Scientist: The target is ribosomal RNA large subunit methyltransferase H from Yersinia pestis, and the starting design is a 66-residue minibinder.

Target sequence: MKLQLVAVGTKMPDWVQTGFIEYLRRFPKDMPFELAEIPAGKRGKNADIKRILEKEGELMLAAVGKNNRIVTLDIPGTPWETPQLAQQLERWKQDGRDVSLLIGGPEGLAPACKAAAEQSWSLSPLTLPHPLVRVLVAESLYRAWSITTNHPYHRE

Starting design: GKEKVIKELEELAEENPEYKPFFDELIEIEKSAKDAEELDKGIAGASDDAKLMYRFYMALRRALSQ

Modelled complex:
């Protein structure tokens, strides 16, 4: 089973980017975790936010692997803590489809992305900056994985 | 050490101005804590936003210290 993070592009300090990539790289070969980065629309002063959101959503859905399970990152989603997330990983492995996790831009996800999702995951009731979302998703999934395999990482 | 943590939290605050108050909260906790126990207690008493920023920061520290 492959994990695919489909995320609208964002700027972050180099050391933040390095830390994020390190979590992706740590996933085992039988559960690779890959990034599909979507170009962010320009949010100038007079930007048409609705059209930007729709375009970002279109590109996100086009990047989703064929027949992948779609999971959105969204505030109204289910607040999976580490044990529940570990249970979801086992459920996804049993299902056998690859999994695409969708992270929208500053205004969130297009309605089409939400409609395509089978599950929705809430990291926090708070609106978070996009770099934080990427890092927390990657770390949370790695920690959940470490529980399912009894890897030392989760014992902290 | 402590100096590096504070500098990294300050950089995150500058890059994320909407969340600067929460990173500043973490910076004050880090400056005042004498040891790991006081740091843990300080974080436990922090706002939910600051706790989440701390979780983010610690995730990066764990990734980069390998």
């Amino acid at each position: 089973m492959k994990l695919q993070l489909v995320a609208v592009g964002t700027k972050m300090p180099d050391w933040v980017q390095t830390g994020f990539i390190e979590y992706l790289r740590r996933f085992p070969k039988d559960m690779p975790f890959e990034l599909a980065e979507i170009p962010a629309g320009k949010r100038g002063k007079n930007a048409d936010i609705k059209r930007i959101l729709e375009k970002e959503g279109e590109l996100m859905l086009a990047a989703v692997g064929k027949n992948n399970r779609i999971v959105t990152l969204d505030i109204p989603g289910t607040p999976w803590e580490t044990p529940q997330l570990a249970q979801q990983l086992e459920r996804w492995k049993q299902d056998g489809r690859d999994v695409s996790l969708l992270i929208g831009g500053p205004e969130g996800l297009a309605p089409a992305c939400k409609a395509a999702a089978e599950q929705s995951w809430s990291l926090s009731p708070l609106t978070l900056p996009h770099p934080l979302v990427r890092v927390l998703v990657a770390e949370s999934l790695y920690r959940a994985w470490s529980i399912t395999t009894n890897h030392p990482y989760h014992r902290e | 050490g402590k100096e590096k943590v504070i500098k990294e939290l300050e950089e995150l605050a500058e890059e994320n101005p909407e969340y600067k108050p929460f990173f500043d909260e973490l910076i004050e906790i880090e400056k005042s804590a004498k040891d790991a126990e006081e740091l843990d207690k300080g974080i436990a008493g922090a706002s939910d936003d600051a706790k989440l920023m701390y979780r983010f920061y610690m995730a990066l520290r764990r990734a980069l210290s390998q």

Where does the binder sit?

Colleague: Against the target's helices around Trp15 to Arg26 and Pro131 to Arg143, the loops leading into them, and Tyr153 and Glu156 at the chain's end. It mainly uses its first and fourth helices. All structures and binding effects here are model predictions, so experiments might show something different.

Scientist: What happens with Tyr19 to Gln, in the binder's second helix?

Colleague: Predicted binding is essentially unchanged. Tyrosine hydrogen-bonds to the target's Thr127 backbone and rests against Thr127, Leu128 and Pro129. Glutamine keeps only Pro129, so the other contacts seem dispensable. The starting design remains the baseline.

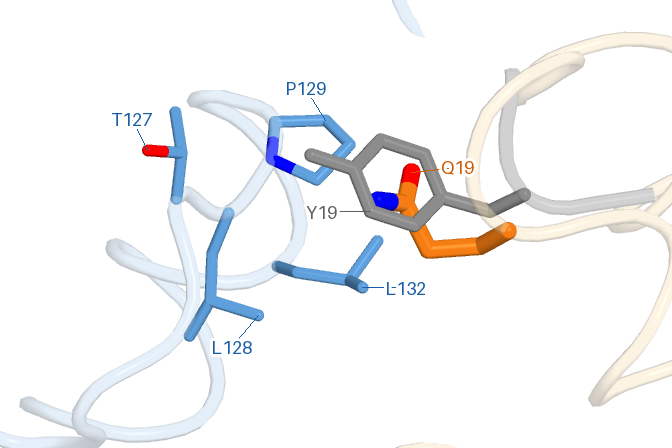
Binder Tyr19 to Gln near target Thr127, Leu128 and Pro129, with the old side chain gray, the new one orange and target residues blue. The close-ups each come from a single predicted structure, whose polar contacts are dashed; the description keeps to bonds found in a majority of the models.

Scientist: And Phe56 to Lys, in the fourth helix?

Colleague: That variant is a far poorer predicted binder. Phenylalanine lies among the target's Val16, Leu132, Val135 and Leu136. Lysine reaches Leu128 and Leu136, the binder shifts, and its neighboring residues lose hydrophobic contacts. A charge is probably costly in such nonpolar surroundings.

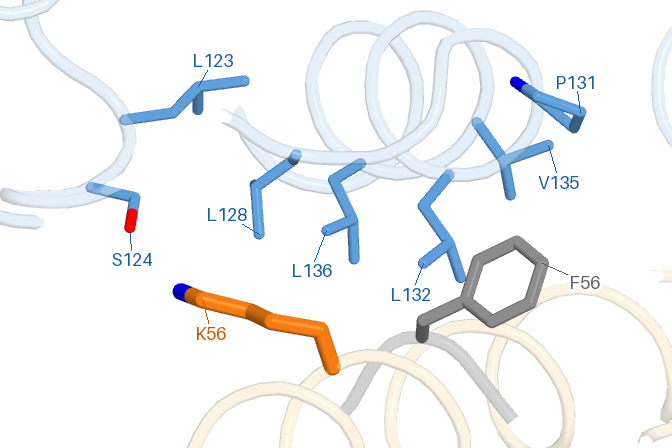
Binder Phe56 to Lys, with target Leu128, Leu132, Val135 and Leu136.

Scientist: What about Glu15 to Phe, in the first helix?

Colleague: It is predicted to boost binding and becomes the baseline. Glutamate touches only the target's Pro13, whereas the ring spreads across Lys11, Met12 and Pro13, plausibly burying more nonpolar surface. Farther away, the binder's Arg62 gains a salt bridge to target Glu156 and a hydrogen bond to the Tyr153 backbone, though it loses one to Arg26.

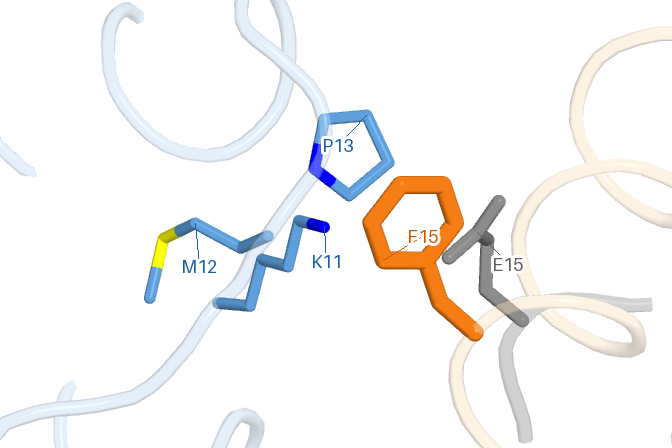
Binder Glu15 to Phe beside target Lys11, Met12 and Pro13.

Scientist: How does Leu12 to Phe fare, in the same helix?

Colleague: It is predicted to destabilize the complex severely. Leucine sits against the target's Trp15, and phenylalanine adds Pro13 and Val16. The added contacts don't explain the loss, though the ring may be too bulky for this space.

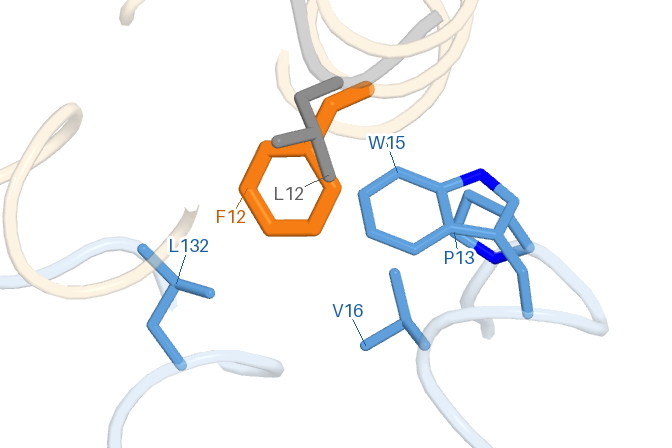
Binder Leu12 to Phe among target Pro13, Trp15 and Val16.

Scientist: What does Arg55 to Asp do, in the fourth helix?

Colleague: The variant is predicted to bind more weakly. Arginine lies along the target's Leu136 and hydrogen-bonds to Ser140. Aspartate, apparently too short, makes no lasting contact, and its charge may be unwelcome near target Glu139. The binder's Arg62 also loses its salt bridge.

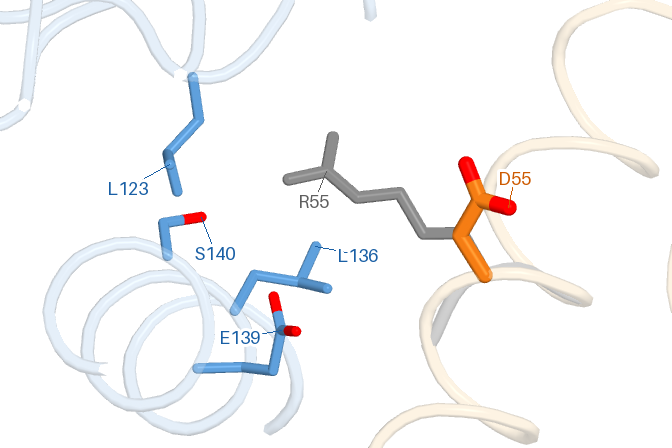
Binder Arg55 to Asp, with target Leu136, Glu139 and Ser140.

Scientist: And Glu11 to Met, back in the first helix?

Colleague: That substitution is predicted to diminish binding. Glutamate touches the target's Pro13 and hydrogen-bonds to Trp15, while methionine merely leans on Trp15. The indole NH of tryptophan is a hydrogen-bond donor, so losing the carboxylate that can accept from it is a likely cost.

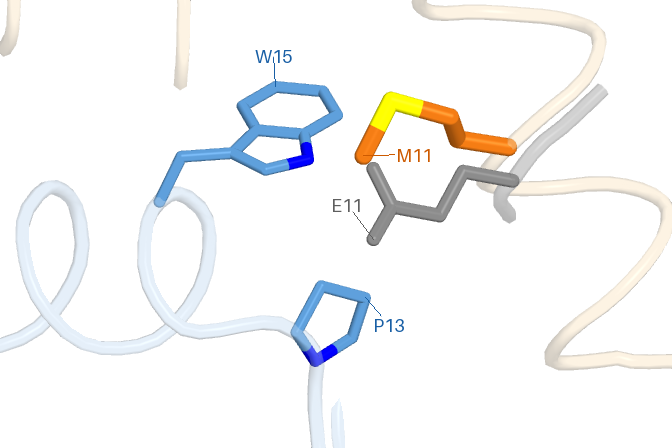
Binder Glu11 to Met near target Pro13 and Trp15.

Scientist: What does Tyr19 to Gln do now that the binder has Phe15?

Colleague: Predicted binding stays about level. Glutamine again retains the target's Pro129 while giving up Thr127 and Leu128, and the binder's Met53 loses touch with target Leu132. The baseline keeps tyrosine.

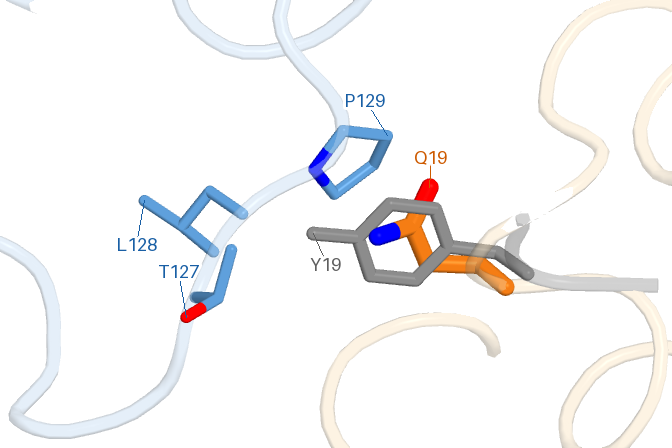
Binder Tyr19 to Gln beside target Thr127, Leu128 and Pro129.

Scientist: How about Phe56 to Glu?

Colleague: It is predicted to bind much more weakly. The ring's contacts with target Leu132 and Val135 give way to glutamate against Leu132 and Leu136, and the binder's Arg55 loses its hold on Leu136 and Ser140. Since both charges fare badly here, the patch appears to need a hydrophobic partner.

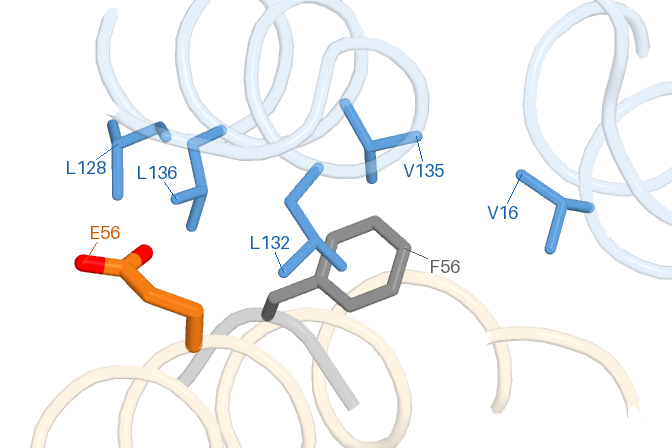
Binder Phe56 to Glu among target Leu132, Val135 and Leu136.

Scientist: And Leu64 to Ile, near the end of the fourth helix?

Colleague: The result is a poorer predicted binder. Leucine settles against the target's Thr18 and Gly19, but isoleucine only grazes them and Trp15. The side chains are isomers, so shape probably matters: isoleucine branches closer to the backbone and may fit this surface less snugly.

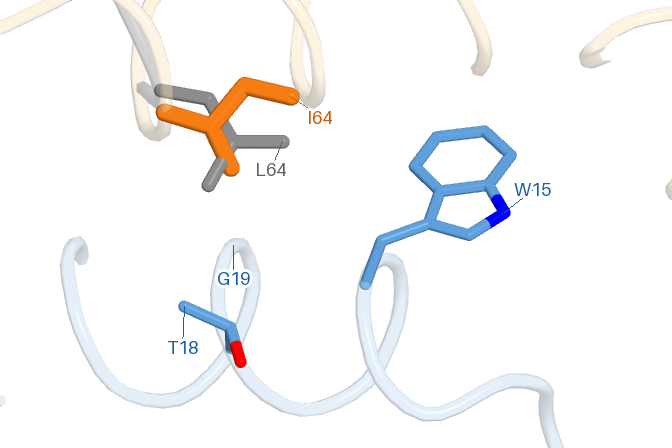
Binder Leu64 to Ile, with target Trp15, Thr18 and Gly19.

Scientist: What about Asp48 to Tyr, earlier in that helix?

Colleague: Binding is predicted to diminish sharply. Aspartate just brushes the target's Leu126, and tyrosine is similarly loose against Leu123, Ser124 and Pro125. Those faint contacts explain little. The ring may disturb the wider fit, since the binder's Ala59 loses its backbone hydrogen bond to target Tyr23 and other contacts rearrange.

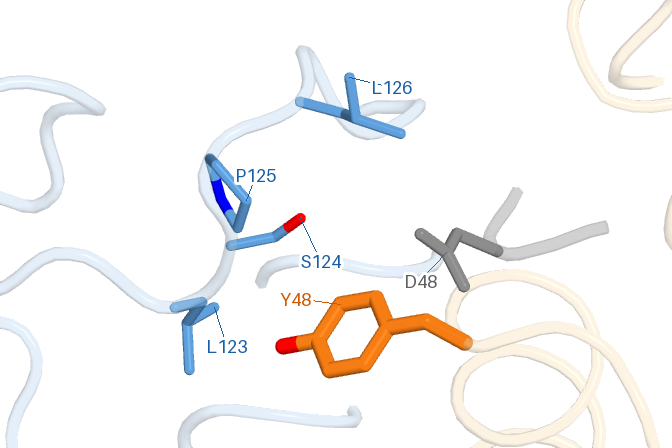
Binder Asp48 to Tyr near target Leu123, Ser124, Pro125 and Leu126.

Scientist: What comes of Glu8 to Gln, in the first helix?

Colleague: There is no appreciable change in predicted binding, so glutamate stays. Both side chains rest on the target's Trp15, suggesting that this contact does not depend on the charge.

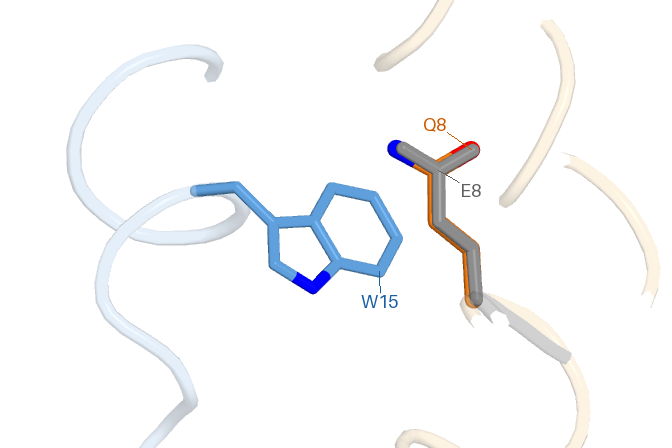
Binder Glu8 to Gln beside target Trp15.

Scientist: And Tyr19 to Phe?

Colleague: It is a comparable predicted binder, and the baseline stands. The ring still covers the target's Thr127, Leu128 and Pro129, but without the hydroxyl it cannot hydrogen-bond to the Thr127 backbone. As with glutamine, that bond appears to add little.

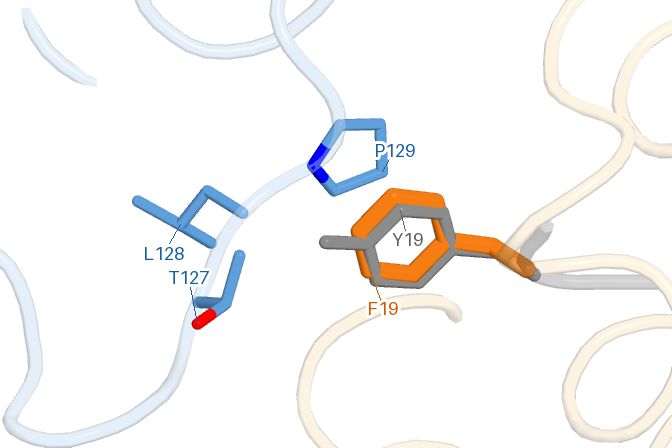
Binder Tyr19 to Phe, with target Thr127, Leu128 and Pro129.

Scientist: How does Phe15 to Leu compare?

Colleague: It is predicted to destabilize the complex. Leucine holds the target's Pro13 but loses Lys11 and Met12, and the binder's Arg62 loses its bonds to target Tyr153 and Glu156. Hydrophobicity alone seems insufficient here, where the ring's breadth probably counts.

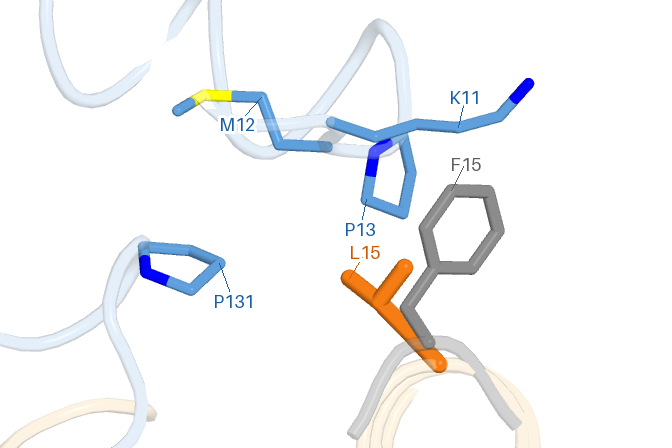
Binder Phe15 to Leu near target Lys11, Met12 and Pro13.

Scientist: What about Asp49 to Ser, in the fourth helix?

Colleague: Predicted binding hardly moves, and aspartate stays. Either residue only skims the target's Leu126, which fits a peripheral position that tolerates a small polar replacement.

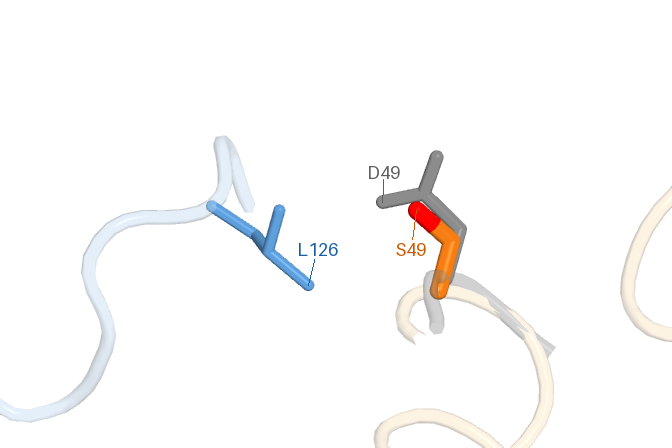
Binder Asp49 to Ser beside target Leu126.

Scientist: And Arg62 to Gly, farther along that helix?

Colleague: That is predicted to destabilize the complex greatly. Despite the like charge of target Arg143 nearby, arginine lies against Tyr153 and Glu156, hydrogen-bonds to their backbones and forms a salt bridge with Glu156. Glycine loses all of this and scarcely meets Tyr23 and Arg26. Its flexibility may also loosen the helix.

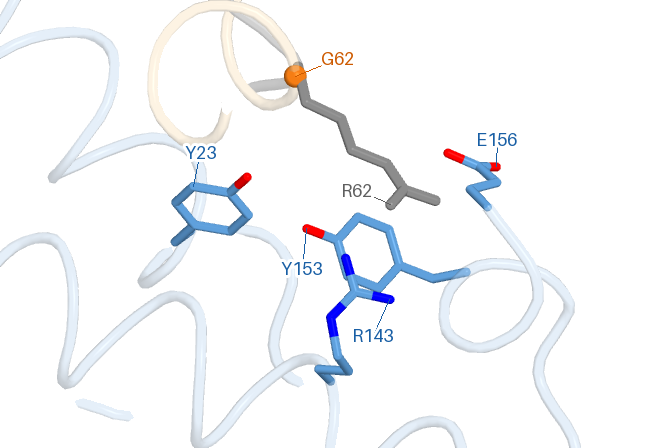
Binder Arg62 to Gly, with target Tyr23, Arg143, Tyr153 and Glu156.

Scientist: What happens with Asn16 to Phe, in the loop after the first helix?

Colleague: This variant is predicted to bind more tightly and becomes the baseline. Asparagine touches the target's Pro129, while phenylalanine extends to Pro131 and Leu132 as well. Covering these nonpolar residues probably outweighs losses elsewhere, including the hydrogen bond from the binder's Arg62 to target Tyr153.

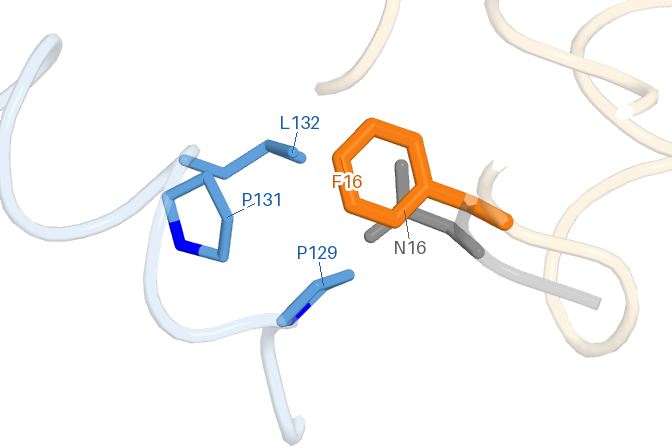
Binder Asn16 to Phe near target Pro129, Pro131 and Leu132.

Scientist: With that in place, what does Phe15 to Glu do?

Colleague: The reversal is predicted to diminish binding. Glutamate keeps the target's Pro13 but lets go of Lys11 and Met12. The binder's Phe16 apparently cannot substitute for Phe15, as they cover different target loops.

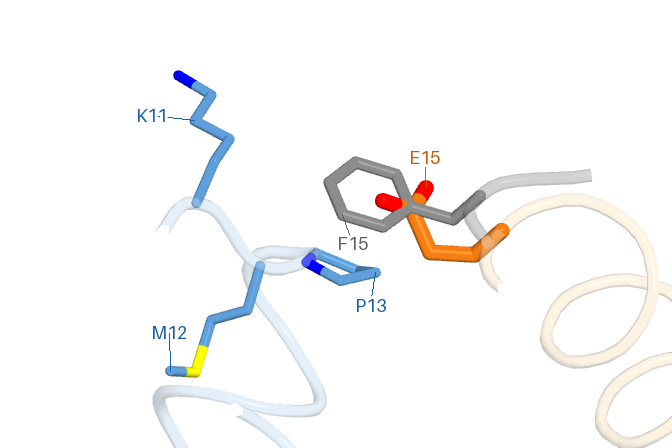
Binder Phe15 to Glu beside target Lys11, Met12 and Pro13.

Scientist: And Leu60 to Val, in the fourth helix?

Colleague: It is a better predicted binder and takes over as the baseline. Leucine meets the target's Trp15, Val16, Gly19 and Val135, while valine keeps just Trp15 and Val16. That alone doesn't explain a gain. The smaller side chain may let the helix settle differently, since the binder's Met53 regains target Pro129 and Arg62 regains its hydrogen bond to target Tyr153, although some other contacts lapse.

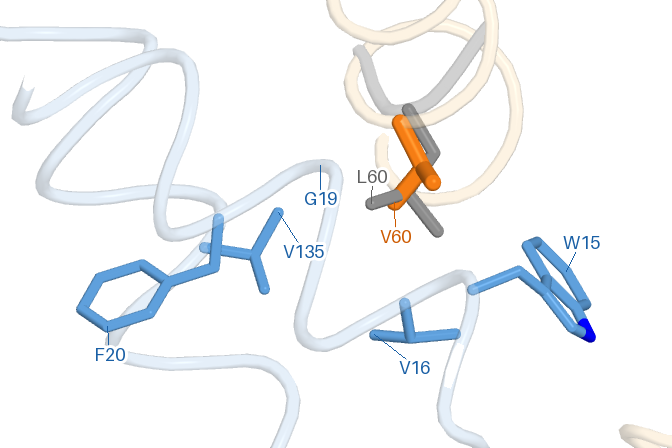
Binder Leu60 to Val among target Trp15, Val16, Gly19 and Val135.

Scientist: How does Tyr19 to Gln fare on this baseline?

Colleague: Predicted binding is much the same, so tyrosine stays. Already without its hydrogen bond to target Thr127, tyrosine touches Leu128 and Pro129, and glutamine keeps Pro129. That contact is common to every residue tried here.

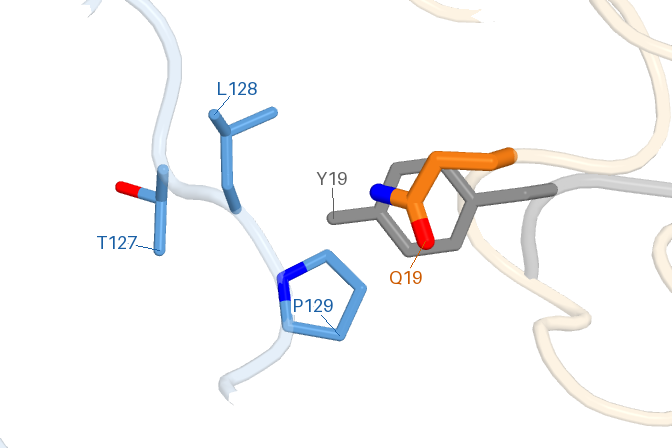
Binder Tyr19 to Gln, with target Thr127, Leu128 and Pro129.

Scientist: Which design comes out best overall?

Colleague: The one combining Glu15 to Phe, Asn16 to Phe and Leu60 to Val. It is a far better predicted binder than the start, and its interface is modelled with confidence.

Final design: GKEKVIKELEELAEFFPEYKPFFDELIEIEKSAKDAEELDKGIAGASDDAKLMYRFYMAVRRALSQ

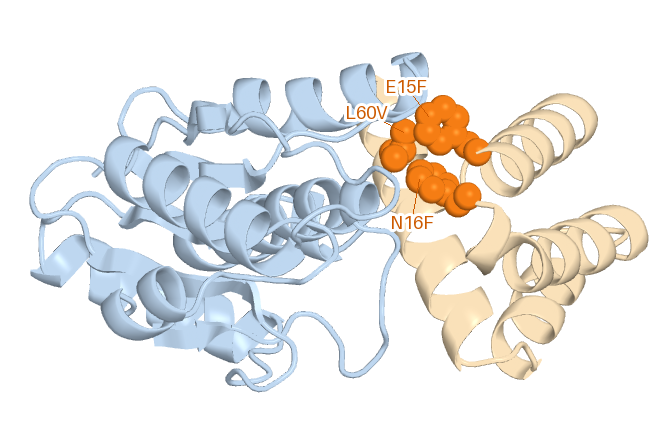
The whole final complex, with the target pale blue, the binder pale orange and the side chains that differ from the start as orange spheres.

Scientist: So what does this target want from a binder?

Colleague: The predictions favor hydrophobic side chains sized to each spot. The binder's Phe56 sits on the target's patch around Leu132 and Val135, Phe15 covers target Lys11 to Pro13, and Phe16 covers target Pro129, Pro131 and Leu132. Around target Trp15, they favor leucine over phenylalanine at binder position 12, valine over leucine at 60, and leucine over isoleucine at 64.

They also favor well-placed polar groups: binder Glu11 for target Trp15, and the long side chains of binder Arg55 for target Ser140 and binder Arg62 for target Tyr153 and Glu156. Binder positions 8, 19 and 49 tolerate the substitutions tried. The changes to avoid, on these predictions, are a charge at 56, a large ring at 12 or 48, and replacements that strip the polar contacts from 11, 55 or 62.